Biochemist: The target is TusB, a sulfurtransferase complex subunit from Gammaproteobacteria: MMILHLINQSPFQNDNLNTCLRFIESPDSLLLIENGVYGALQKNPCCDLLQSLSKTTQIYALQPDVLARGIHEKLLPYVKQISYTDFVALSVSHHAVQSWL

The starting binder is a nanobody, numbered sequentially along its chain: QVQLQESGGGSVQPGGSLTLSCAASGYTFSIAATGWFRQAPGKENEGVAAIDTGRGYTTYADSVKGRFTISRDNAKDTVYLRMNSLKPEDTAIYYCASLVRDLRSGEYFNYWGQGTQVTVSS

In silico complex, binder last:
Amino acid sequence: MMILHLINQSPFQNDNLNTCLRFIESPDSLLLIENGVYGALQKNPCCDLLQSLSKTTQIYALQPDVLARGIHEKLLPYVKQISYTDFVALSVSHHAVQSWL
Amino acid sequence: QVQLQESGGGSVQPGGSLTLSCAASGYTFSIAATGWFRQAPGKENEGVAAIDTGRGYTTYADSVKGRFTISRDNAKDTVYLRMNSLKPEDTAIYYCASLVRDLRSGEYFNYWGQGTQVTVSS
Repeated sequence: MMILHLINQSPFQNDNLNTCLRFIESPDSLLLIENGVYGALQKNPCCDLLQSLSKTTQIYALQPDVLARGIHEKLLPYVKQISYTDFVALSVSHHAVQSWL
Repeated sequence: QVQLQESGGGSVQPGGSLTLSCAASGYTFSIAATGWFRQAPGKENEGVAAIDTGRGYTTYADSVKGRFTISRDNAKDTVYLRMNSLKPEDTAIYYCASLVRDLRSGEYFNYWGQGTQVTVSS
């Protein structure tokens, strides 16, 4: 079962990303949206877990949200920025979408 | 609690045109993006085109660029796929799928239409 995990809140504000990273497993994917894109910053509370996970799991950030926050040049190198149209394609290719609110 | 209704499929000769519609209805939702996907007999599901609700950015599969146009009417919650210069290899069941945000919970869900058949043959 392939799950697309959505994080929409900053890891600087709560533990949702950290909790998600403990449950996420291959072949799941992680997508950071809204304030969750701060989890893609080079320096963030979850960067060690993200680096370990990046070896086996695709990690995405929604580019419109990254650009709106002015952080697109400060992201971790293994985070792939995607469009809303890529987002709908990902959501279709996974069996379920899990929001961590 | 969102329903997608596809329409506009049918049979045409090569070089013909069709316009597909995907109308969304339901309660307390917002649509983030809508895509068209197709499955030909014996082939895998293929993304055809997609459009976001915010800025209207579009993407197209290479096989349909220049021939197909995706557009939206946000007032009607409807997305259109205008298909020109149709070829026999475009024959497939076409599905729309929308990424929808539930306004009460804030969660995202996928909703699919029922599919509409497009047949291109002489």

How does it sit?

Structural biologist: Mostly against a target helix. Binder A32, A33 and D52 meet target Y84, while A50 and T59 meet T85. From CDR3, L99 lies against target F87 and V88, Y108 contacts L6, I33 and F87, N110 hydrogen-bonds to S91, and R101 forms a salt bridge with E34. Framework F37 and W112 cover target V92. These structures are modeled, so every binding effect we discuss is a prediction too.

Biochemist: What does the mutation L99T, in CDR3, do?

Structural biologist: Computed binding goes down. Leucine rests against target F87 and V88, whereas with threonine the model finds no reliable pose. A shorter, partly polar side chain probably covers that hydrophobic patch poorly.

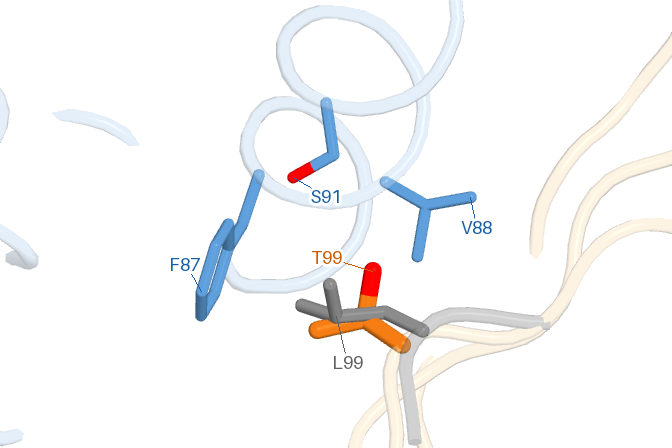
L99T beside target F87, V88 and S91, with the old side chain gray, the new one orange and target residues blue. Throughout, dashed lines are the polar contacts of just the one model drawn; the text counts only contacts that most of the models share.

Biochemist: And E107V, in the same loop?

Structural biologist: Computed binding is essentially unchanged. Glutamate and valine both only graze target S99 and L101, so the charge seems to matter little. The parent sequence, our best so far, stays as it is.

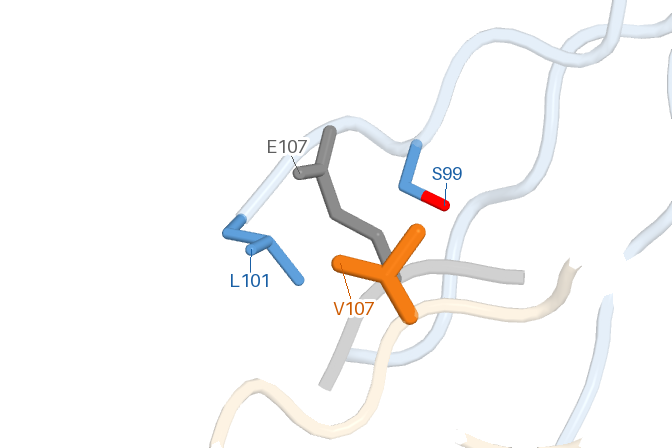
E107V with target S99 and L101.

Biochemist: What about its neighbor, with Y108A?

Structural biologist: That candidate is far less likely to bind, by the model. Tyrosine lies against target L6, I33 and F87, with a backbone hydrogen bond to S99. Alanine yields no dependable pose, presumably because a methyl group cannot fill the ring's space.

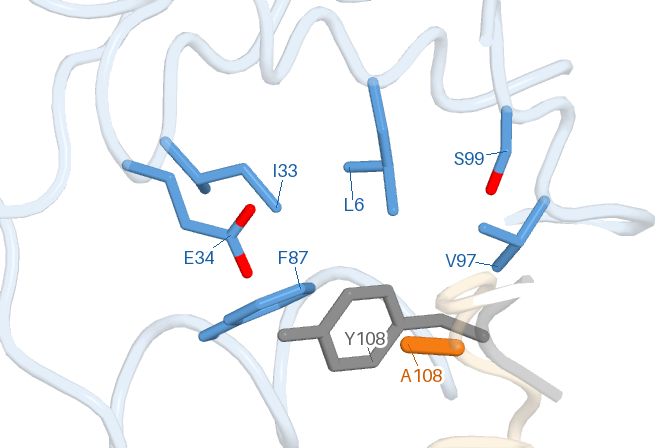
Y108A laid onto the parent's pose, with target L6, I33, E34, F87, V97 and S99.

Biochemist: How does Y57E fare in CDR2?

Structural biologist: Computed binding goes up, and Y57E joins the parent sequence. Either side chain merely brushes target T85, so the contacts don't explain the gain.

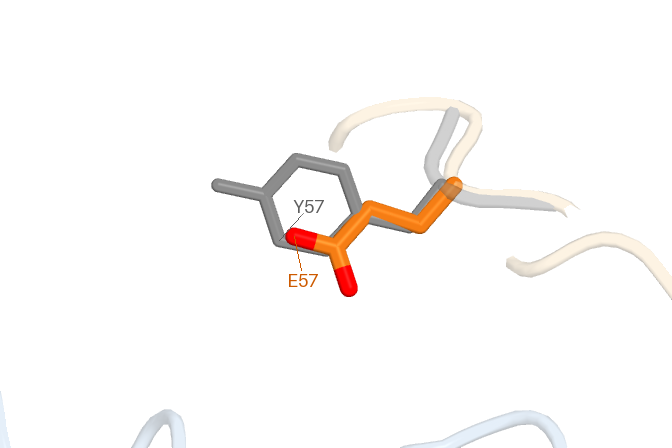
Y57E, with no target residue close enough to draw.

Biochemist: And L99T on this new parent?

Structural biologist: Computed binding goes down sharply. Leucine's fit against target F87 and V88 again gives way to an uncertain pose, so glutamate at binder position 57 does not compensate.

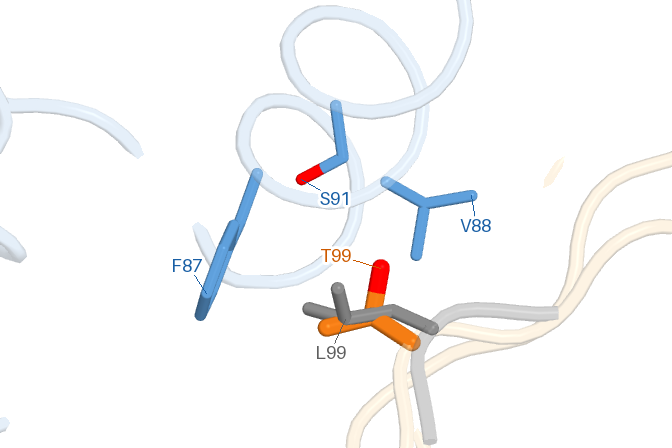
L99T with target F87, V88 and S91.

Biochemist: What about L99W?

Structural biologist: By the model, it is much less likely to bind. No convincing pose replaces leucine's contacts with target F87 and V88. Tryptophan is hydrophobic but may be too bulky here.

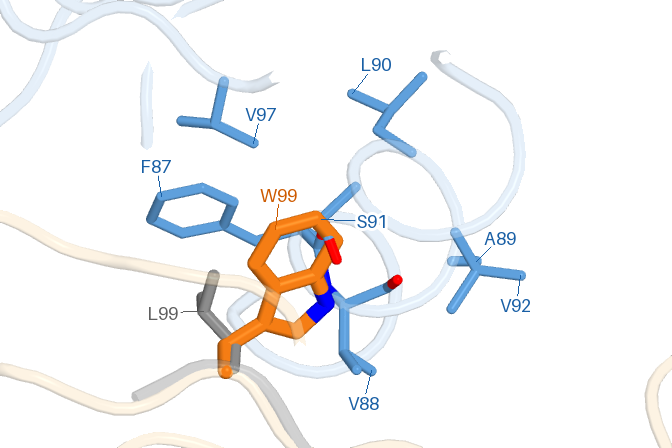
L99W laid onto the parent's pose, with target F87, V88, A89, L90, S91, V92 and V97.

Biochemist: What happens with G35Y, in CDR1?

Structural biologist: Computed binding goes down. Glycine hardly reaches target V88, while tyrosine presses against V88 and A89. However, binder L99 loses its own contact with V88, suggesting that the new ring crowds out a more useful interaction.

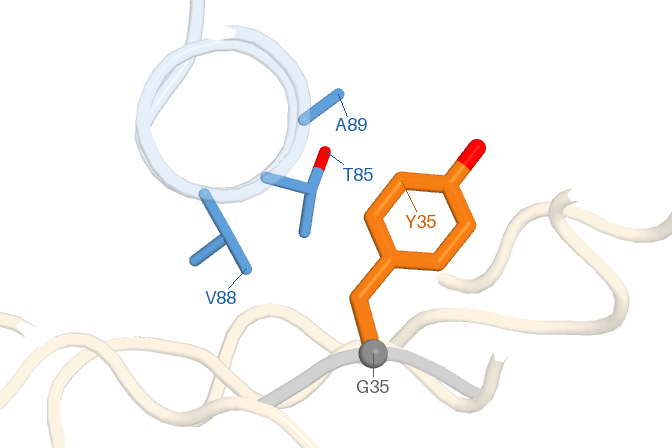
G35Y with target T85, V88 and A89.

Biochemist: Back in CDR3, how does L99F do?

Structural biologist: It is far less likely to bind, by the model, and has no trustworthy pose. Since threonine, tryptophan and phenylalanine all fall short, target F87 and V88 appear to favor leucine's size and branched shape as well as its hydrophobicity.

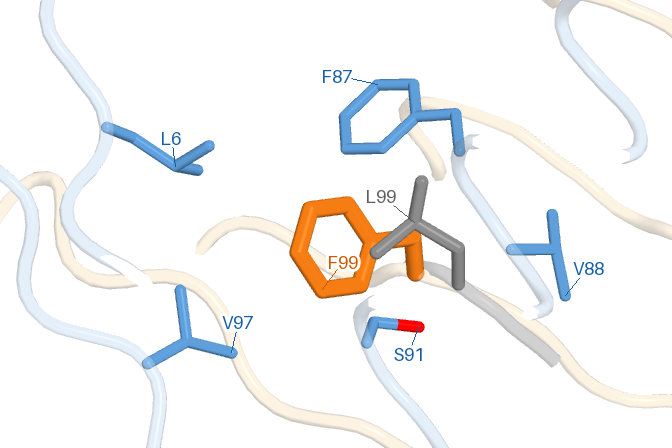
L99F with target L6, F87, V88, S91 and V97.

Biochemist: And A97T, at the base of that loop?

Structural biologist: Computed binding stays about level, so the mutation isn't kept. Both residues only skim target V88 and V92. Binder F37 gains contact with V88, while A33 loses V88 and N110 loses its packing against S91, changes that may roughly cancel.

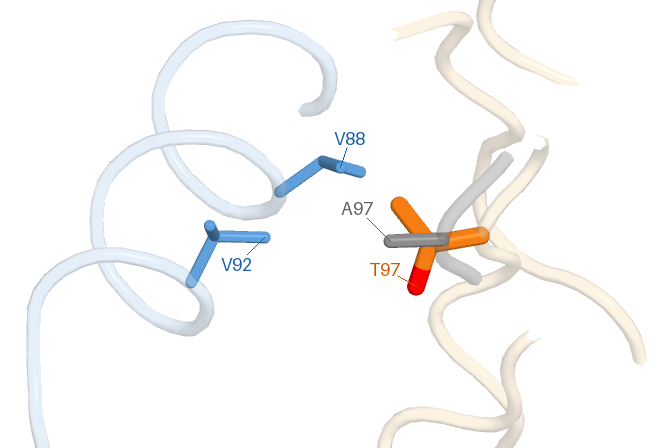
A97T with target V88 and V92.

Biochemist: What does A33F do in CDR1?

Structural biologist: Computed binding goes down steeply. Alanine tucks against target Y84 and V88, but with phenylalanine the model cannot settle on a pose. There is probably no room for a ring so close to the helix.

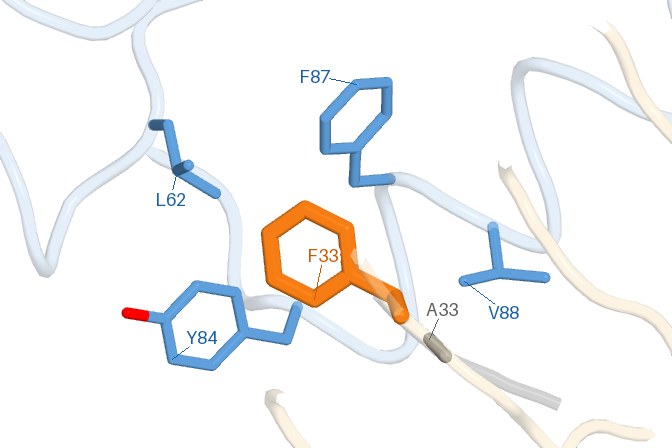
A33F with target L62, Y84, F87 and V88.

Biochemist: How about N110L, in CDR3?

Structural biologist: This candidate is far more likely to bind, by the model, and becomes the parent sequence. In the preceding parent, asparagine rests on target S91 without the starting design's hydrogen bonds. Leucine keeps that contact and also reaches V92, plausibly burying nonpolar surface that an amide suits less well.

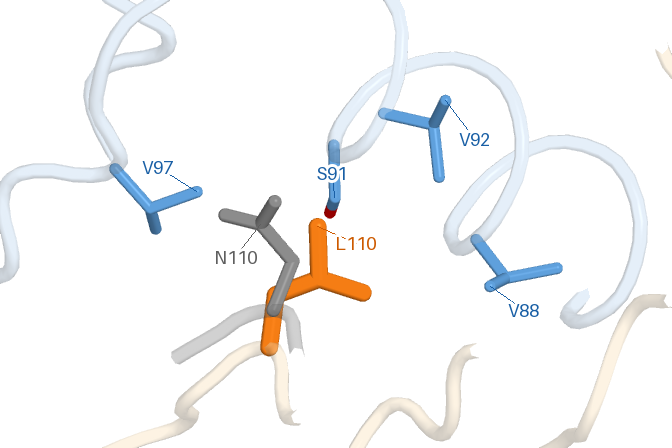
N110L with target V88, S91, V92 and V97.

Biochemist: And A32Y, in CDR1?

Structural biologist: Computed binding goes down. Both alanine and tyrosine contact target Y84, so the added bulk finds no new partner. The contacts alone don't account for the loss.

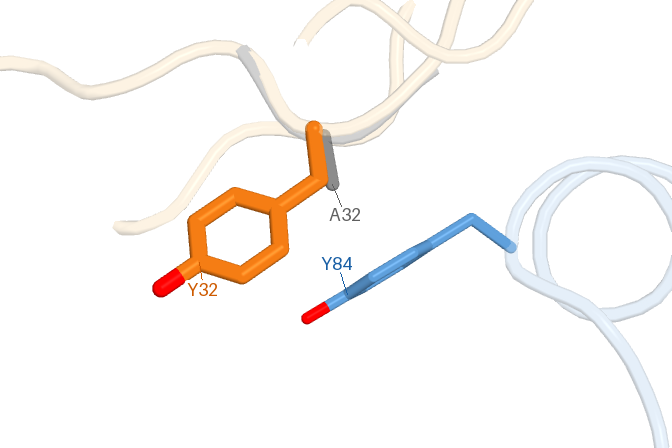
A32Y with target Y84.

Biochemist: What about A33P next door?

Structural biologist: The model makes it much less likely to bind. Proline still meets target Y84 and V88, and binder F37 picks up A89, but binder A32 loses Y84. Proline's constrained backbone may shift the loop.

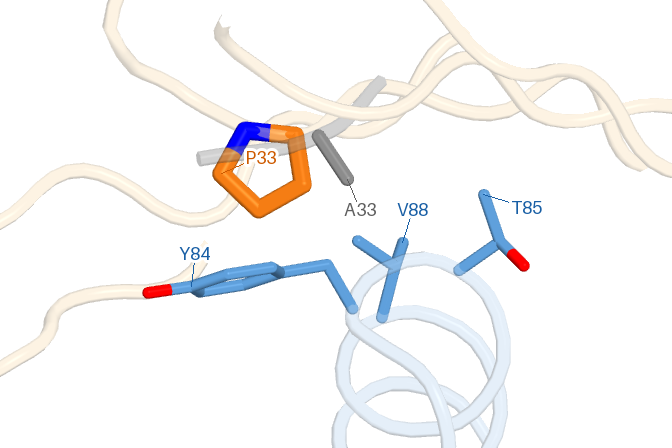
A33P with target Y84, T85 and V88.

Biochemist: And A33S?

Structural biologist: Computed binding goes down a long way, although serine keeps alanine's contacts with target Y84 and V88. Burying a hydroxyl there may be costly. Together with phenylalanine and proline, this suggests a tight nonpolar spot that is sensitive to backbone shape.

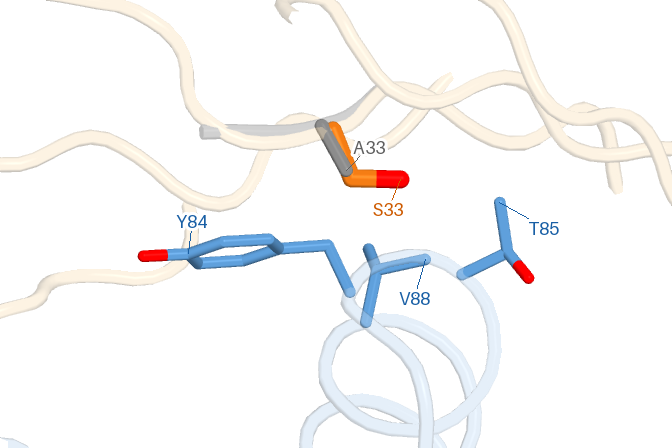
A33S with target Y84, T85 and V88.

Biochemist: What comes of G54I, in CDR2?

Structural biologist: Computed binding goes up, and G54I is carried forward. Neither glycine nor isoleucine touches the target consistently, but neighboring binder R55 now lies against target Y84. Replacing flexible glycine may reshape the loop and bring the arginine into position.

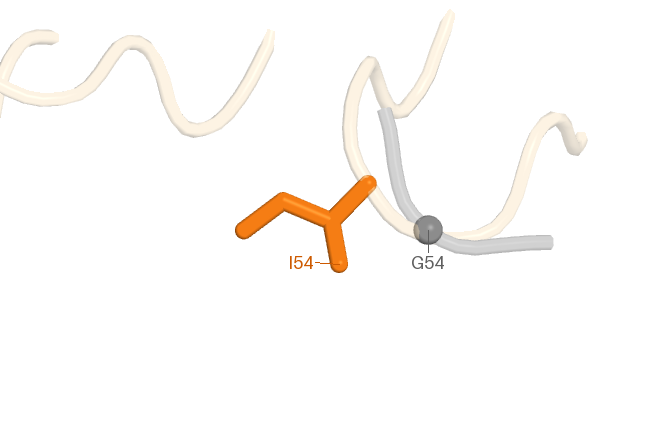
G54I, with no target residue near enough to draw.

Biochemist: How does Y108S fare in CDR3?

Structural biologist: By the model, it is far less likely to bind. Tyrosine covers target L6, I33 and F87, while serine leaves the pose unresolved. As with alanine, the likely problem is the missing ring, for which a hydroxyl is no substitute.

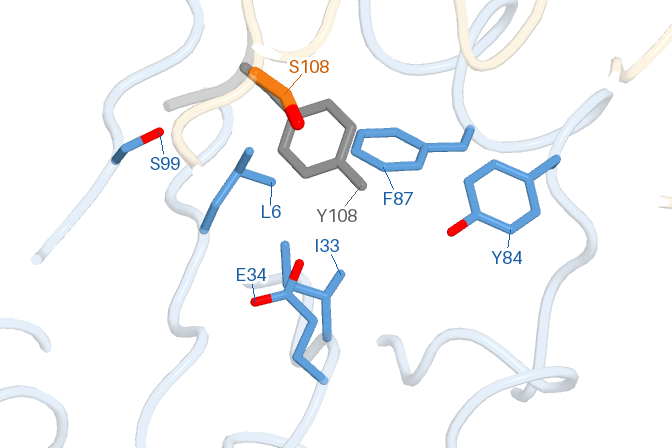
Y108S laid onto the parent's pose, with target L6, I33, E34, Y84, F87 and S99.

Biochemist: And D52S, in CDR2?

Structural biologist: Computed binding goes down sharply. Serine contacts target Y84 as aspartate does, but binder R55 loses its hold on that ring. The aspartate's negative charge may help position the arginine.

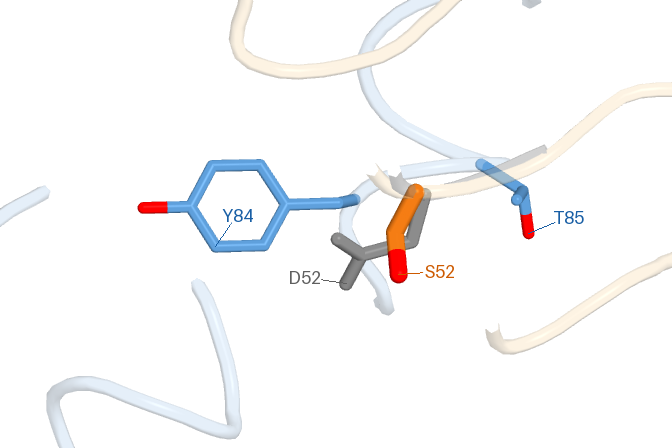
D52S with target Y84 and T85.

Biochemist: Which design comes out best overall?

Structural biologist: The one carrying Y57E, N110L and G54I. By the model, it is far more likely to bind than the starting design, and its interface is confidently predicted. Binder R55 lies against target P64 and Y84, and E107 now rests on target S99 and L101.

Its sequence is: QVQLQESGGGSVQPGGSLTLSCAASGYTFSIAATGWFRQAPGKENEGVAAIDTIRGETTYADSVKGRFTISRDNAKDTVYLRMNSLKPEDTAIYYCASLVRDLRSGEYFLYWGQGTQVTVSS

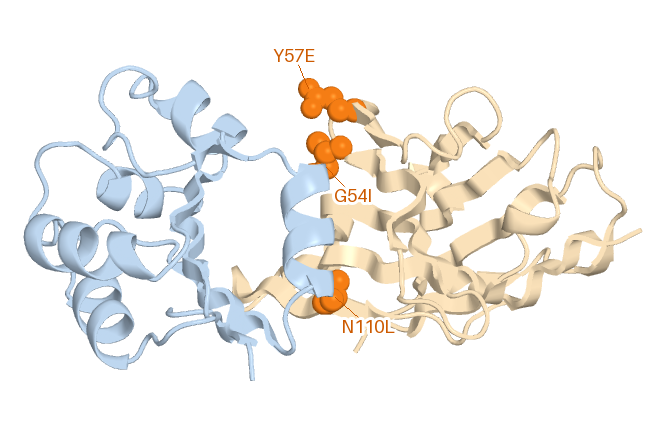
The whole final complex, with the target pale blue, the binder pale orange and side chains that differ from the start as orange spheres.

Biochemist: So what does this target want from a binder?

Structural biologist: The predictions favor close nonpolar contact along the helix running from target Y84 to V92. On the binder, that means alanine at 33 against Y84 and V88, leucine at 99 against F87 and V88, and leucine at 110 over S91 and V92. Position 108 appears to need a large side chain like tyrosine to cover target L6, I33 and F87.

In CDR2, they favor aspartate at 52 and isoleucine at 54, both apparently supporting R55 against target Y84, along with glutamate at 57 for reasons that remain unclear. Binder R101 keeps its salt bridge to target E34, though no candidate tests its value. Positions 97 and 107 tolerate the substitutions tried.

The predictions argue against aromatic rings at 32, 33, 35 or 99, serine or proline at 33, serine at 52, threonine at 99 and small residues at 108. Extra bulk near this helix seems useful only where it reaches new surface without displacing a neighbor.